# Phage major capsid protein minibinder: working through the interface change by change

Target, phage major capsid protein from a Verrucomicrobiota bacterium (possibly one domain of it): MANIDFTGIERQMEDLAKTLFKDFVDQAREDGLQFLKDSKQTFLERTGQFERHEISETNYKNGLLNLAALAKMERLKREGLAQVSVDKFTNGVINILIDAGLKAIA

Starting design, a 73-residue minibinder: SEDEMLLMNGKGLLKYGKGYLKRAKKVDKKSEEGIDARELARYYLNNAYASFQEIGNKAGMREVERVLREVEA

Computed backbone of the complex, before any changes:
């Protein structure tokens, strides 16, 4: 199994939260950590499939985009942020996961 | 099969891209929401294209190209 840098993923997610949200960074961080927790099993399963050459890189990346369905982001939504703004954060976190998975296998 | 997964992913991502484009058309193009919606649309559409391309689905590729032209209009 590839060695995934979860500490790096969390740090990058926090940096993204700071970039995207001035007044709601703490809410974004907490929502992001919950999303990472909820996504971890699927992420590891798909990363293993890719490592074993069971799926192509395209299939891996595009399959992970479906993790968006797991995003609750309740704290950010409670602050009244536009859904697109919340979705931009979710998409950014998924890209952090994809990049981490690709790096771990490379 | 992996081809079936790529087809379903392509169709699903195309649907997401169309959804964000529809959202983008409802707001000012220069607004933060409009910019973000088009960025998300473009992102999903590009990935849908990659899925269709990998399996040689020309119809899917053409549909993505059509929708991308609307995103950039």
């Amino acid at each position: 199994m590839a060695n995934i840098d979860f500490t790096g993923i969390e740090r990058q997610m926090e940096d993204l939260a700071k970039t995207l949200f001035k007044d709601f960074v703490d809410q974004a961080r907490e929502d992001g950590l919950q999303f990472l927790k909820d996504s971890k099993q699927t992420f590891l399963e798909r990363t293993g499939q890719f490592e074993r050459h069971e799926i192509s890189e395209t299939n891996y990346k595009n399959g992970l985009l479906n993790l968006a369905a797991l995003a609750k982001m309740e704290r950010l939504k409670r602050e009244g942020l536009a859904q697109v703004s919340v979705d931009k954060f979710t998409n950014g976190v998924i890209n952090i996961l994809i990049d981490a998975g690709l790096k771990a296998i490379a | 099969s992996e081809d079936e997964m790529l087809l379903m992913n392509g169709k699903g991502l195309l649907k997401y891209g169309k959804g964000y484009l529809k959202r983008a058309k409802k707001v000012d193009k220069k607004s933060e929401e409009g910019i973000d919606a088009r960025e998300l649309a473009r992102y999903y559409l590009n990935n849908a294209y990659a899925s269709f391309q990998e399996i040689g689905n020309k119809a899917g590729m053409r549909e993505v190209e059509r929708v991308l032209r609307e995103v950039e209009a």

Every structure here is computed, and every effect reported rests on the interface score of a structure prediction model, not on a measurement.

## E54W

E54 sat near the end of the binder's helix 2, where it hydrogen-bonded to the target's S56 and T58. This change swapped a small, charged side chain for a large aromatic one.

The mutant was strongly disfavored by the calculation, so the starting design remained the reference. The model could no longer place W54 with confidence, which leaves no new contacts to read. A likely reason is that tryptophan cannot replace a carboxylate that was bonding to two hydroxyl-bearing residues.

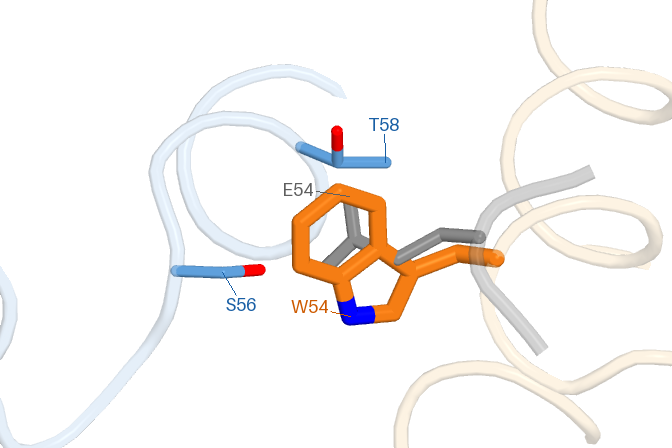
Close-up of E54W with the old side chain in gray, the new one in orange and the target's S56 and T58 in blue. Dashes in these pictures mark polar contacts in a single prediction; the discussion ignores those that don't recur across predictions.

## M5Q + N9D + Y20F + Y43F

Three of these changes were on helix 1. M5 lay against the target's N59, N9 hydrogen-bonded to N59 and rested on N62, and Y20 both touched and hydrogen-bonded to D87. On helix 2, Y43 covered L65, N91 and N95, with a hydrogen bond to N95.

The calculation saw essentially no difference, and the reference stayed put. Q5 now hydrogen-bonded to N59, and D9 formed a salt bridge with the target's R46. F20 and F43 kept much of their packing but lost their hydrogen bonds. Gains and losses may have offset each other, though four joint changes can't be separated.

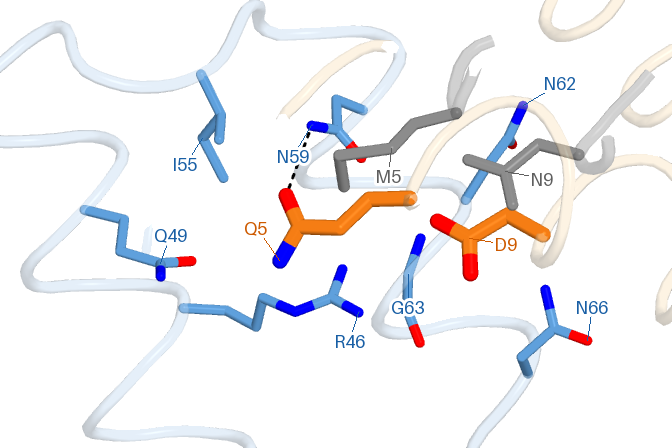
Close-up of N9D and M5Q with the target's R46, Q49, I55, N59, N62, G63 and N66.

## E39P

E39, in the middle of helix 2, formed a salt bridge with the target's K88. Proline has no charge to offer K88, and it fits poorly inside a helix.

This mutant was disfavored by the calculation and was not carried forward. P39 had no lasting contact with the target, and three neighbors also lost packing: R23 on V84, L40 on D87 and Y44 on L65. Disturbance of the helix probably contributed, along with the lost charge.

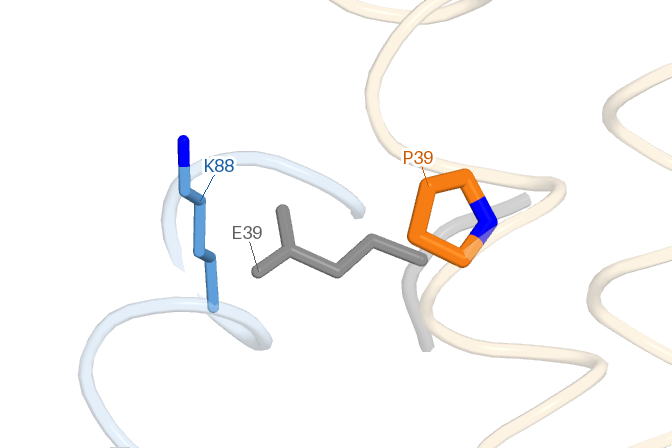
Close-up of E39P with the target's K88.

## L6Y

L6, on helix 1, rested on the target's T58 and N59. The change to tyrosine added both bulk and a hydroxyl group.

It was predicted to destabilize the complex, so L6 stayed in the reference. Y6 did gain a hydrogen bond to S56 and still touched N59, but the binder's E2 lost all its contacts with I55 and S56. The larger side chain may have crowded E2 out, trading several contacts for one.

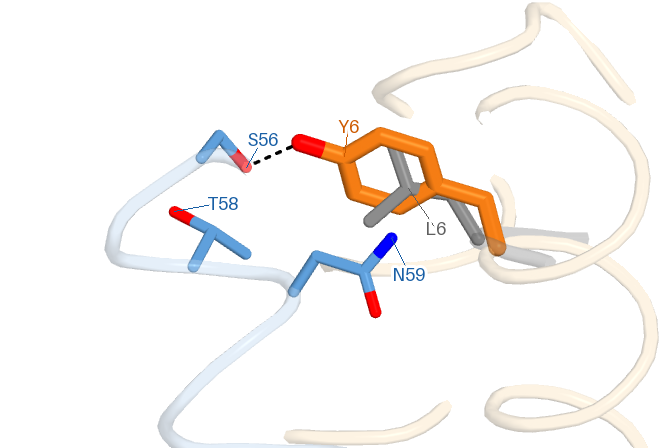
Close-up of L6Y with the target's S56, T58 and N59.

## M5Q

Here one change from the earlier group of four was tried alone. M5 still lay against the target's N59, offering it a greasy surface and nothing polar.

The change was predicted to stabilize the complex, and the M5Q mutant became the new reference. Q5 hydrogen-bonded to N59, and the binder's E2 picked up a hydrogen bond to the same residue. An amide side chain probably suits a polar asparagine better than a thioether does.

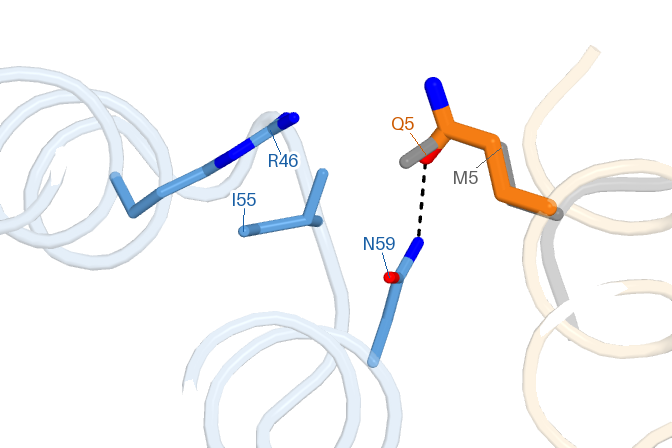
Close-up of M5Q with the target's R46, I55 and N59.

## L6R

With Q5 in place, position 6 was tested again. L6 still covered the target's T58 and N59, and arginine brought length and a positive charge.

The calculation strongly disfavored this mutant, and the reference did not move. As with tyrosine, the new side chain reached S56 with a hydrogen bond and kept its contact with N59. E2, meanwhile, lost its side-chain hydrogen bonds to S56 and N59. Both Y and R are larger than leucine, so crowding at this spot is a reasonable suspicion.

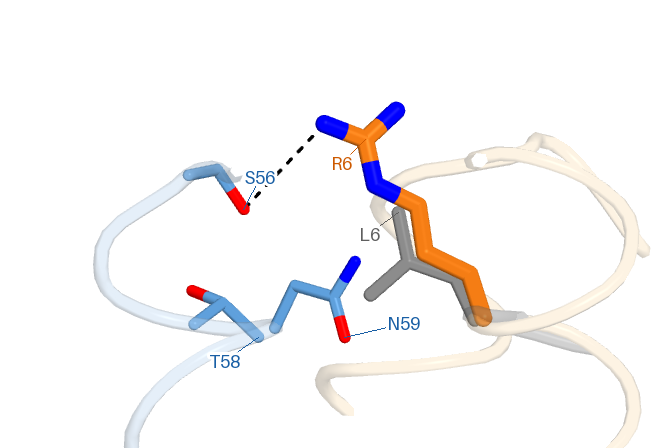
Close-up of L6R with the target's S56, T58 and N59.

## Y20L + D36E + A37R + L40Y

These four changes fell on the part of the binder facing the target's V84, D87, K88 and N91. Y20 touched and hydrogen-bonded to D87, D36 formed a salt bridge with K88, A37 only grazed V84, and L40 rested on N91.

Together they were strongly disfavored by the calculation, and none was kept. Yet most local contacts survived or grew: E36 kept the salt bridge, R37 covered V84, and Y40 touched both K88 and N91. Losses included the hydrogen bond from position 20 to D87 and Y43's packing on N91. The contacts don't explain so large a drop, and no single change can be blamed.

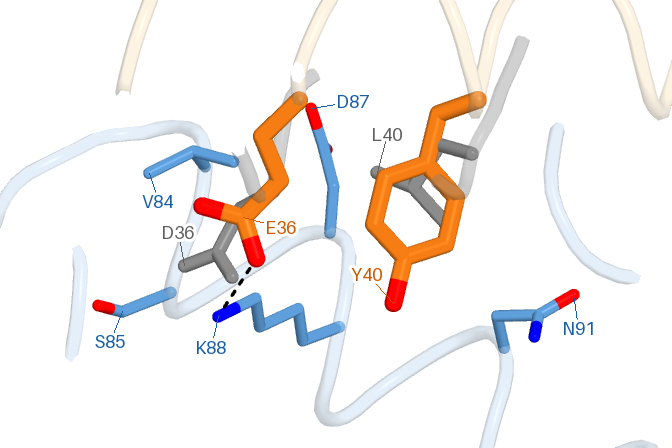
Close-up of L40Y and D36E with the target's V84, S85, D87, K88 and N91.

## A37F + Y43L + Y44V + S51T

All four positions lie on helix 2. A37 grazed the target's V84, Y43 covered L65, N91 and N95 and hydrogen-bonded to N95, Y44 lightly touched L65, A68 and N91, and S51 hydrogen-bonded to N62.

The mutant was strongly disfavored by the calculation, leaving the reference as it was. None of the four new side chains could be positioned reliably, so there is no contact pattern to interpret. The set removed two aromatic rings and enlarged two small residues, but which of these mattered is unknown.

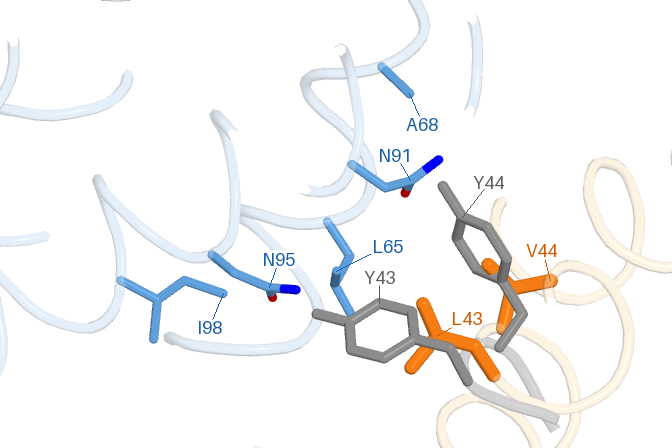
Close-up of Y43L and Y44V with the target's L65, A68, N91, N95 and I98.

## E2D + N9G + L40P + A50V

E2, at the start of helix 1, touched the target's I55 and hydrogen-bonded to S56 and N59. N9 hydrogen-bonded to N59 and N66 and rested on N62. L40 lay against N91, and A50 was only marginally in contact with T58.

The group was predicted to destabilize the complex strongly, and it was dropped. D2 still hydrogen-bonded to N59 and to the backbone of S56, but G9 kept only a faint contact with N66, and P40 only a faint one with N91. Glycine's lack of a side chain accounts for the lost hydrogen bonds at position 9; how the overall penalty divides among the four remains open.

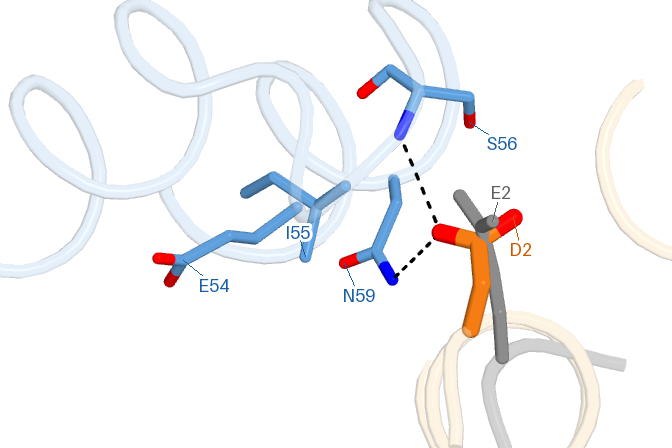
Close-up of E2D with the target's E54, I55, S56 and N59.

## S51H

S51, toward the end of helix 2, hydrogen-bonded to the target's N62. Histidine is also polar, but much larger.

On its own, this change was strongly disfavored by the calculation, so S51 stayed. H51 made only slight contact with T58 and N62, and the hydrogen bond was gone. The likeliest reading is that there is little room here for a ring.

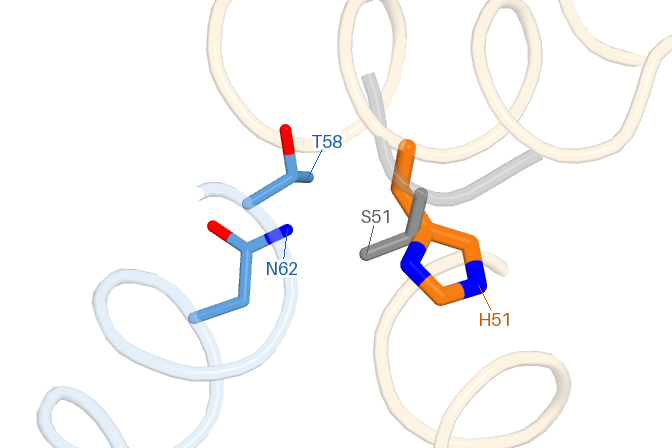
Close-up of S51H with the target's T58 and N62.

## A37S

A37, on helix 2, was just within reach of the target's V84. Serine is nearly as small, but adds a hydroxyl group.

The calculation called it a tie, and the reference kept its alanine. S37 touched V84 as lightly as before, while the neighboring D36 gained some packing on it. So small a change beside a greasy valine probably had little to offer either way.

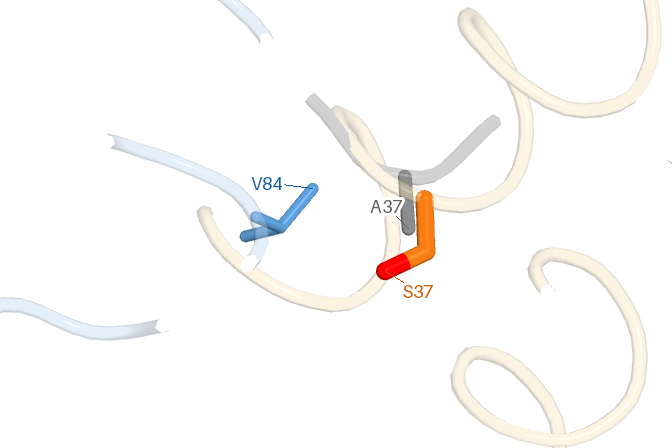
Close-up of A37S with the target's V84.

## E2G + N9G + D36E + N47Q

E2 and N9 held their contacts with the target's I55, S56, N59, N62 and N66. D36 formed its salt bridge with K88, and N47, on helix 2, rested on L65 while its backbone hydrogen-bonded to N62.

This combination was strongly disfavored by the calculation and went no further. G2 and G9 were left with faint contacts to N59 and N62. E36 hydrogen-bonded to S85 but lost the salt bridge with K88, and Q47 lost the backbone hydrogen bond. Removing two polar side chains at once is a plausible cause, though not an isolated one.

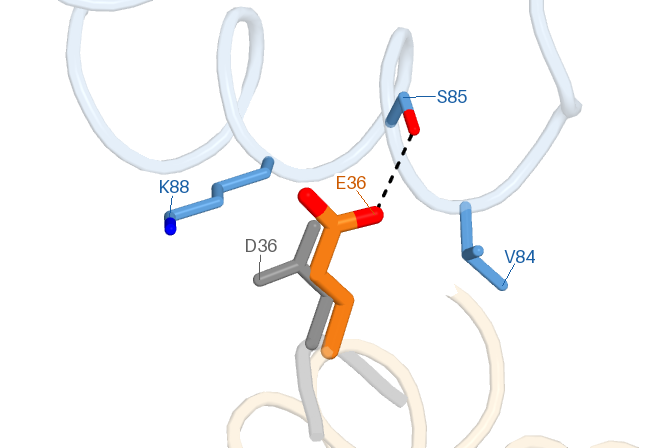
Close-up of D36E with the target's V84, S85 and K88.

## L6I + D36E + E39S + L40E

L6 covered the target's T58 and N59, D36 paired with K88, and L40 rested on N91. E39 no longer had a steady contact with the target in this reference.

The mutant was strongly disfavored by the calculation, and the reference was unchanged. None of the four new side chains had a dependable position, so the contacts offer no explanation. L40E did put a charge where a greasy side chain had been, but its share of the effect can't be determined.

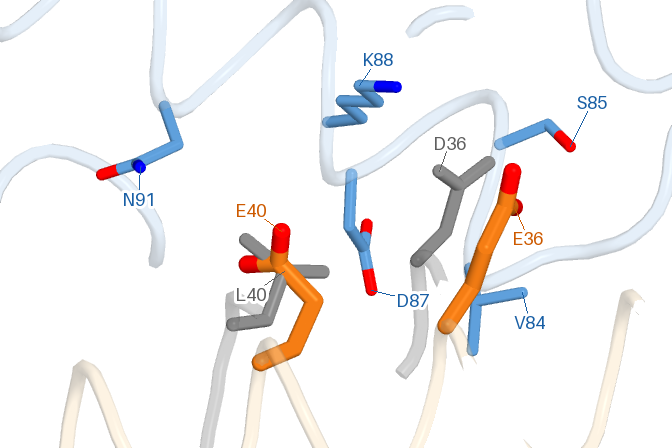
Close-up of L40E and D36E with the target's V84, S85, D87, K88 and N91.

## Y43F

Y43, on helix 2, packed against the target's L65, N91 and N95 and hydrogen-bonded to N95. Phenylalanine keeps the ring and removes only the hydroxyl.

The calculation was indifferent, and tyrosine stayed. F43 held all three packing contacts and lost the hydrogen bond, which suggests that this bond counts for little in the prediction.

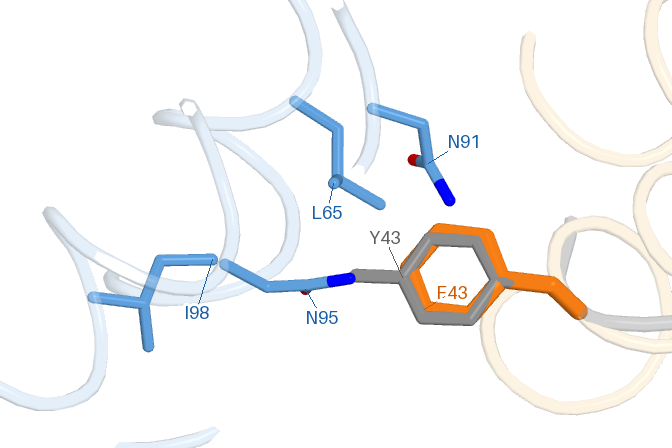
Close-up of Y43F with the target's L65, N91, N95 and I98.

## Y43I

The same tyrosine was next replaced by isoleucine, which has neither the ring nor the hydroxyl group.

Again there was no meaningful change, and the reference stood. I43 made only light contact with N91, so most of the listed contacts had vanished without a predicted penalty. The contacts alone do not explain that tolerance.

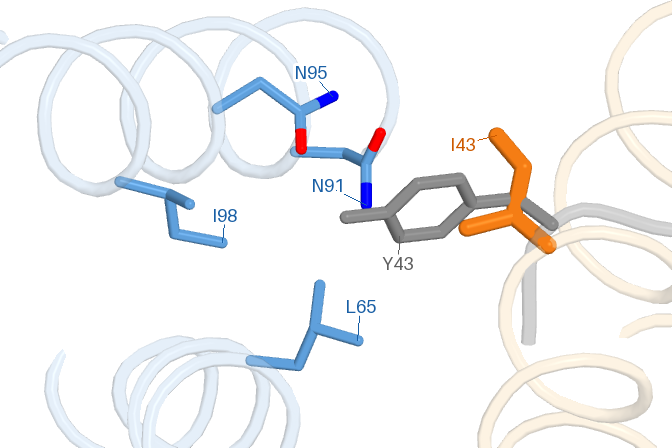
Close-up of Y43I with the target's L65, N91, N95 and I98.

## Y43D

Aspartate was the most drastic replacement at this position: small, charged and not at all greasy.

It too came out level with the reference, which kept Y43. D43 hydrogen-bonded to N91, a polar partner that may have made up for some of the lost packing. With F, I and D all tolerated singly, position 43 looks permissive to the model.

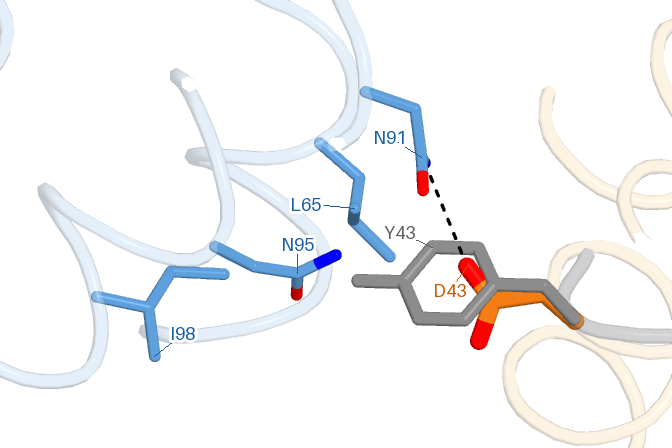
Close-up of Y43D with the target's L65, N91, N95 and I98.

## L6Q + A37L + N46D + E72D

L6 rested on the target's T58 and N59, and A37 grazed V84. N46, on helix 2, and E72, on helix 3, had no steady contact with the target.

The group was strongly favored by the calculation, and all four changes entered the reference. Q6 kept its contact with N59, L37 now packed against V84, and D46 and D72 still had no steady contact. Q5 and N9 gained hydrogen bonds to Q49 and to the backbone of N59, while Y20 lost its hydrogen bond to D87. Greasy L37 against V84 is a sensible match, but the gain belongs to the set.

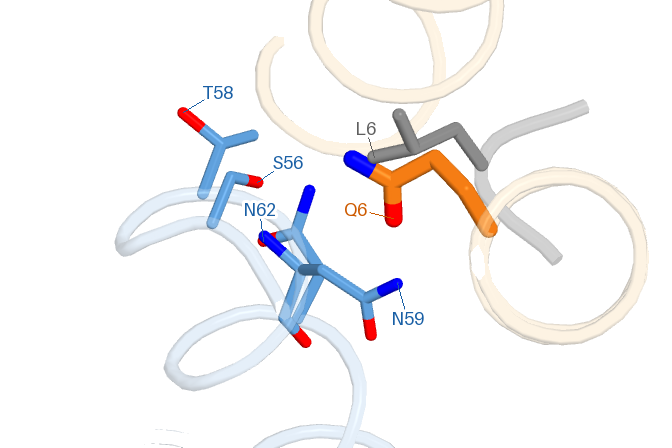
Close-up of L6Q with the target's S56, T58, N59 and N62.

## Y20F

In this reference Y20, on helix 1, still packed against the target's D87 but no longer hydrogen-bonded to it. The change removed only its hydroxyl group.

It was predicted to stabilize the complex, and F20 joined the reference. The ring stayed against D87, L13 gained a backbone hydrogen bond to N66, and Y44 regained packing on L65. With its hydrogen bond already gone, the hydroxyl was probably dispensable.

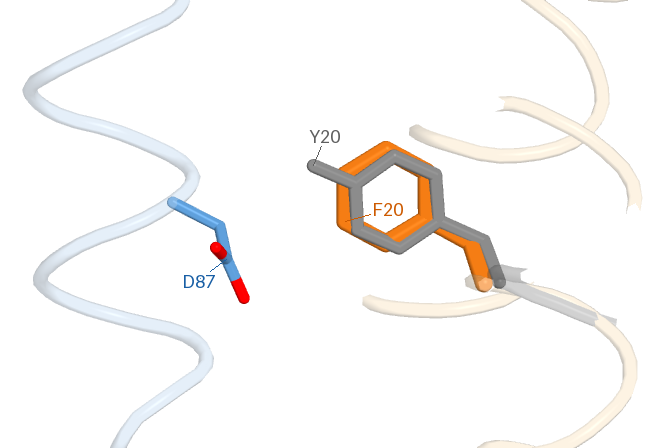
Close-up of Y20F with the target's D87.

## E33R

E33, at the start of helix 2, lay against the target's V84. Arginine reversed its charge and added length.

The calculation registered no real difference, so E33 stayed. R33 touched V84 only lightly. Valine has no charge to pair with either side chain, which may be why the reversal mattered so little.

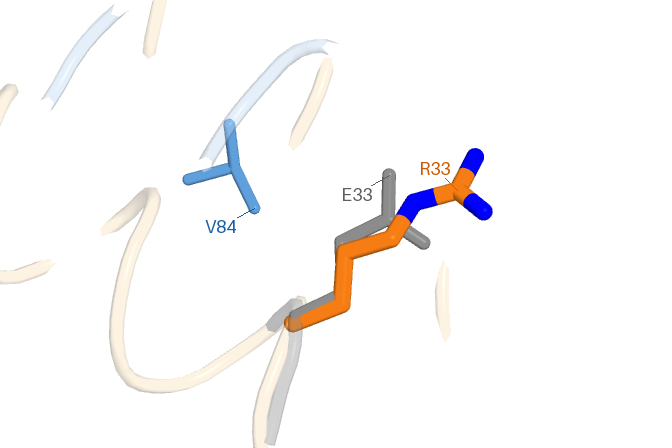
Close-up of E33R with the target's V84.

## The best design

The best design overall carries M5Q, L6Q, Y20F, A37L, N46D and E72D, and the calculation strongly favors it over the starting design.

Final sequence: SEDEQQLMNGKGLLKYGKGFLKRAKKVDKKSEEGIDLRELARYYLDNAYASFQEIGNKAGMREVERVLREVDA

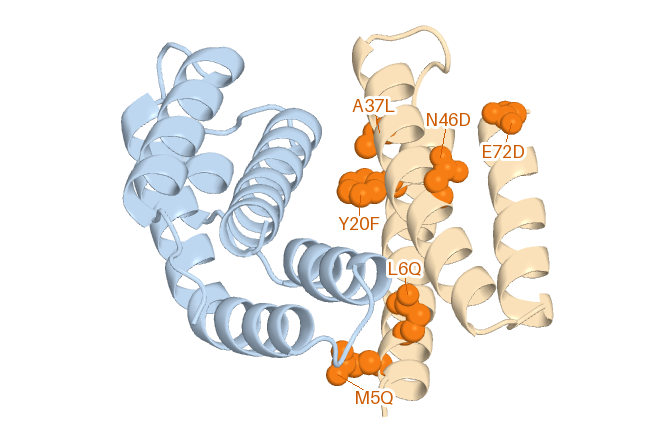
The whole final complex, with the target in pale blue, the binder in pale orange and the side chains that differ from the start as orange spheres.

## What this target wants from a binder

Around the target's S56, T58 and N59, the predictions favor modest polar side chains. Q5 is the clearest case, since it helped alone. E54 should stay: tryptophan there was heavily penalized. At position 6, avoid Y and R; Q is promising, but it was only tested within a successful group. E2 and N9 supply many hydrogen bonds, and both groups containing N9G did badly, though neither residue was tested alone.

Near N62, keep position 51 small and polar. S51 hydrogen-bonds there, and histidine cost a great deal.

Along V84, D87, K88 and N91, the needs are mixed. F20 suits D87 in the final setting, and a greasy L37 against V84 is a reasonable but unisolated choice. D36 pairs with K88; every group with D36E fared badly, as did every group that replaced L40, so keeping both is the cautious course. Avoid proline at position 39.

Positions 33 and 43 are where the predictions leave freedom: E33R and three very different single replacements of Y43 changed almost nothing. A residue can have many contacts in the model and still matter little to its verdict, so test a position alone before building a design around it.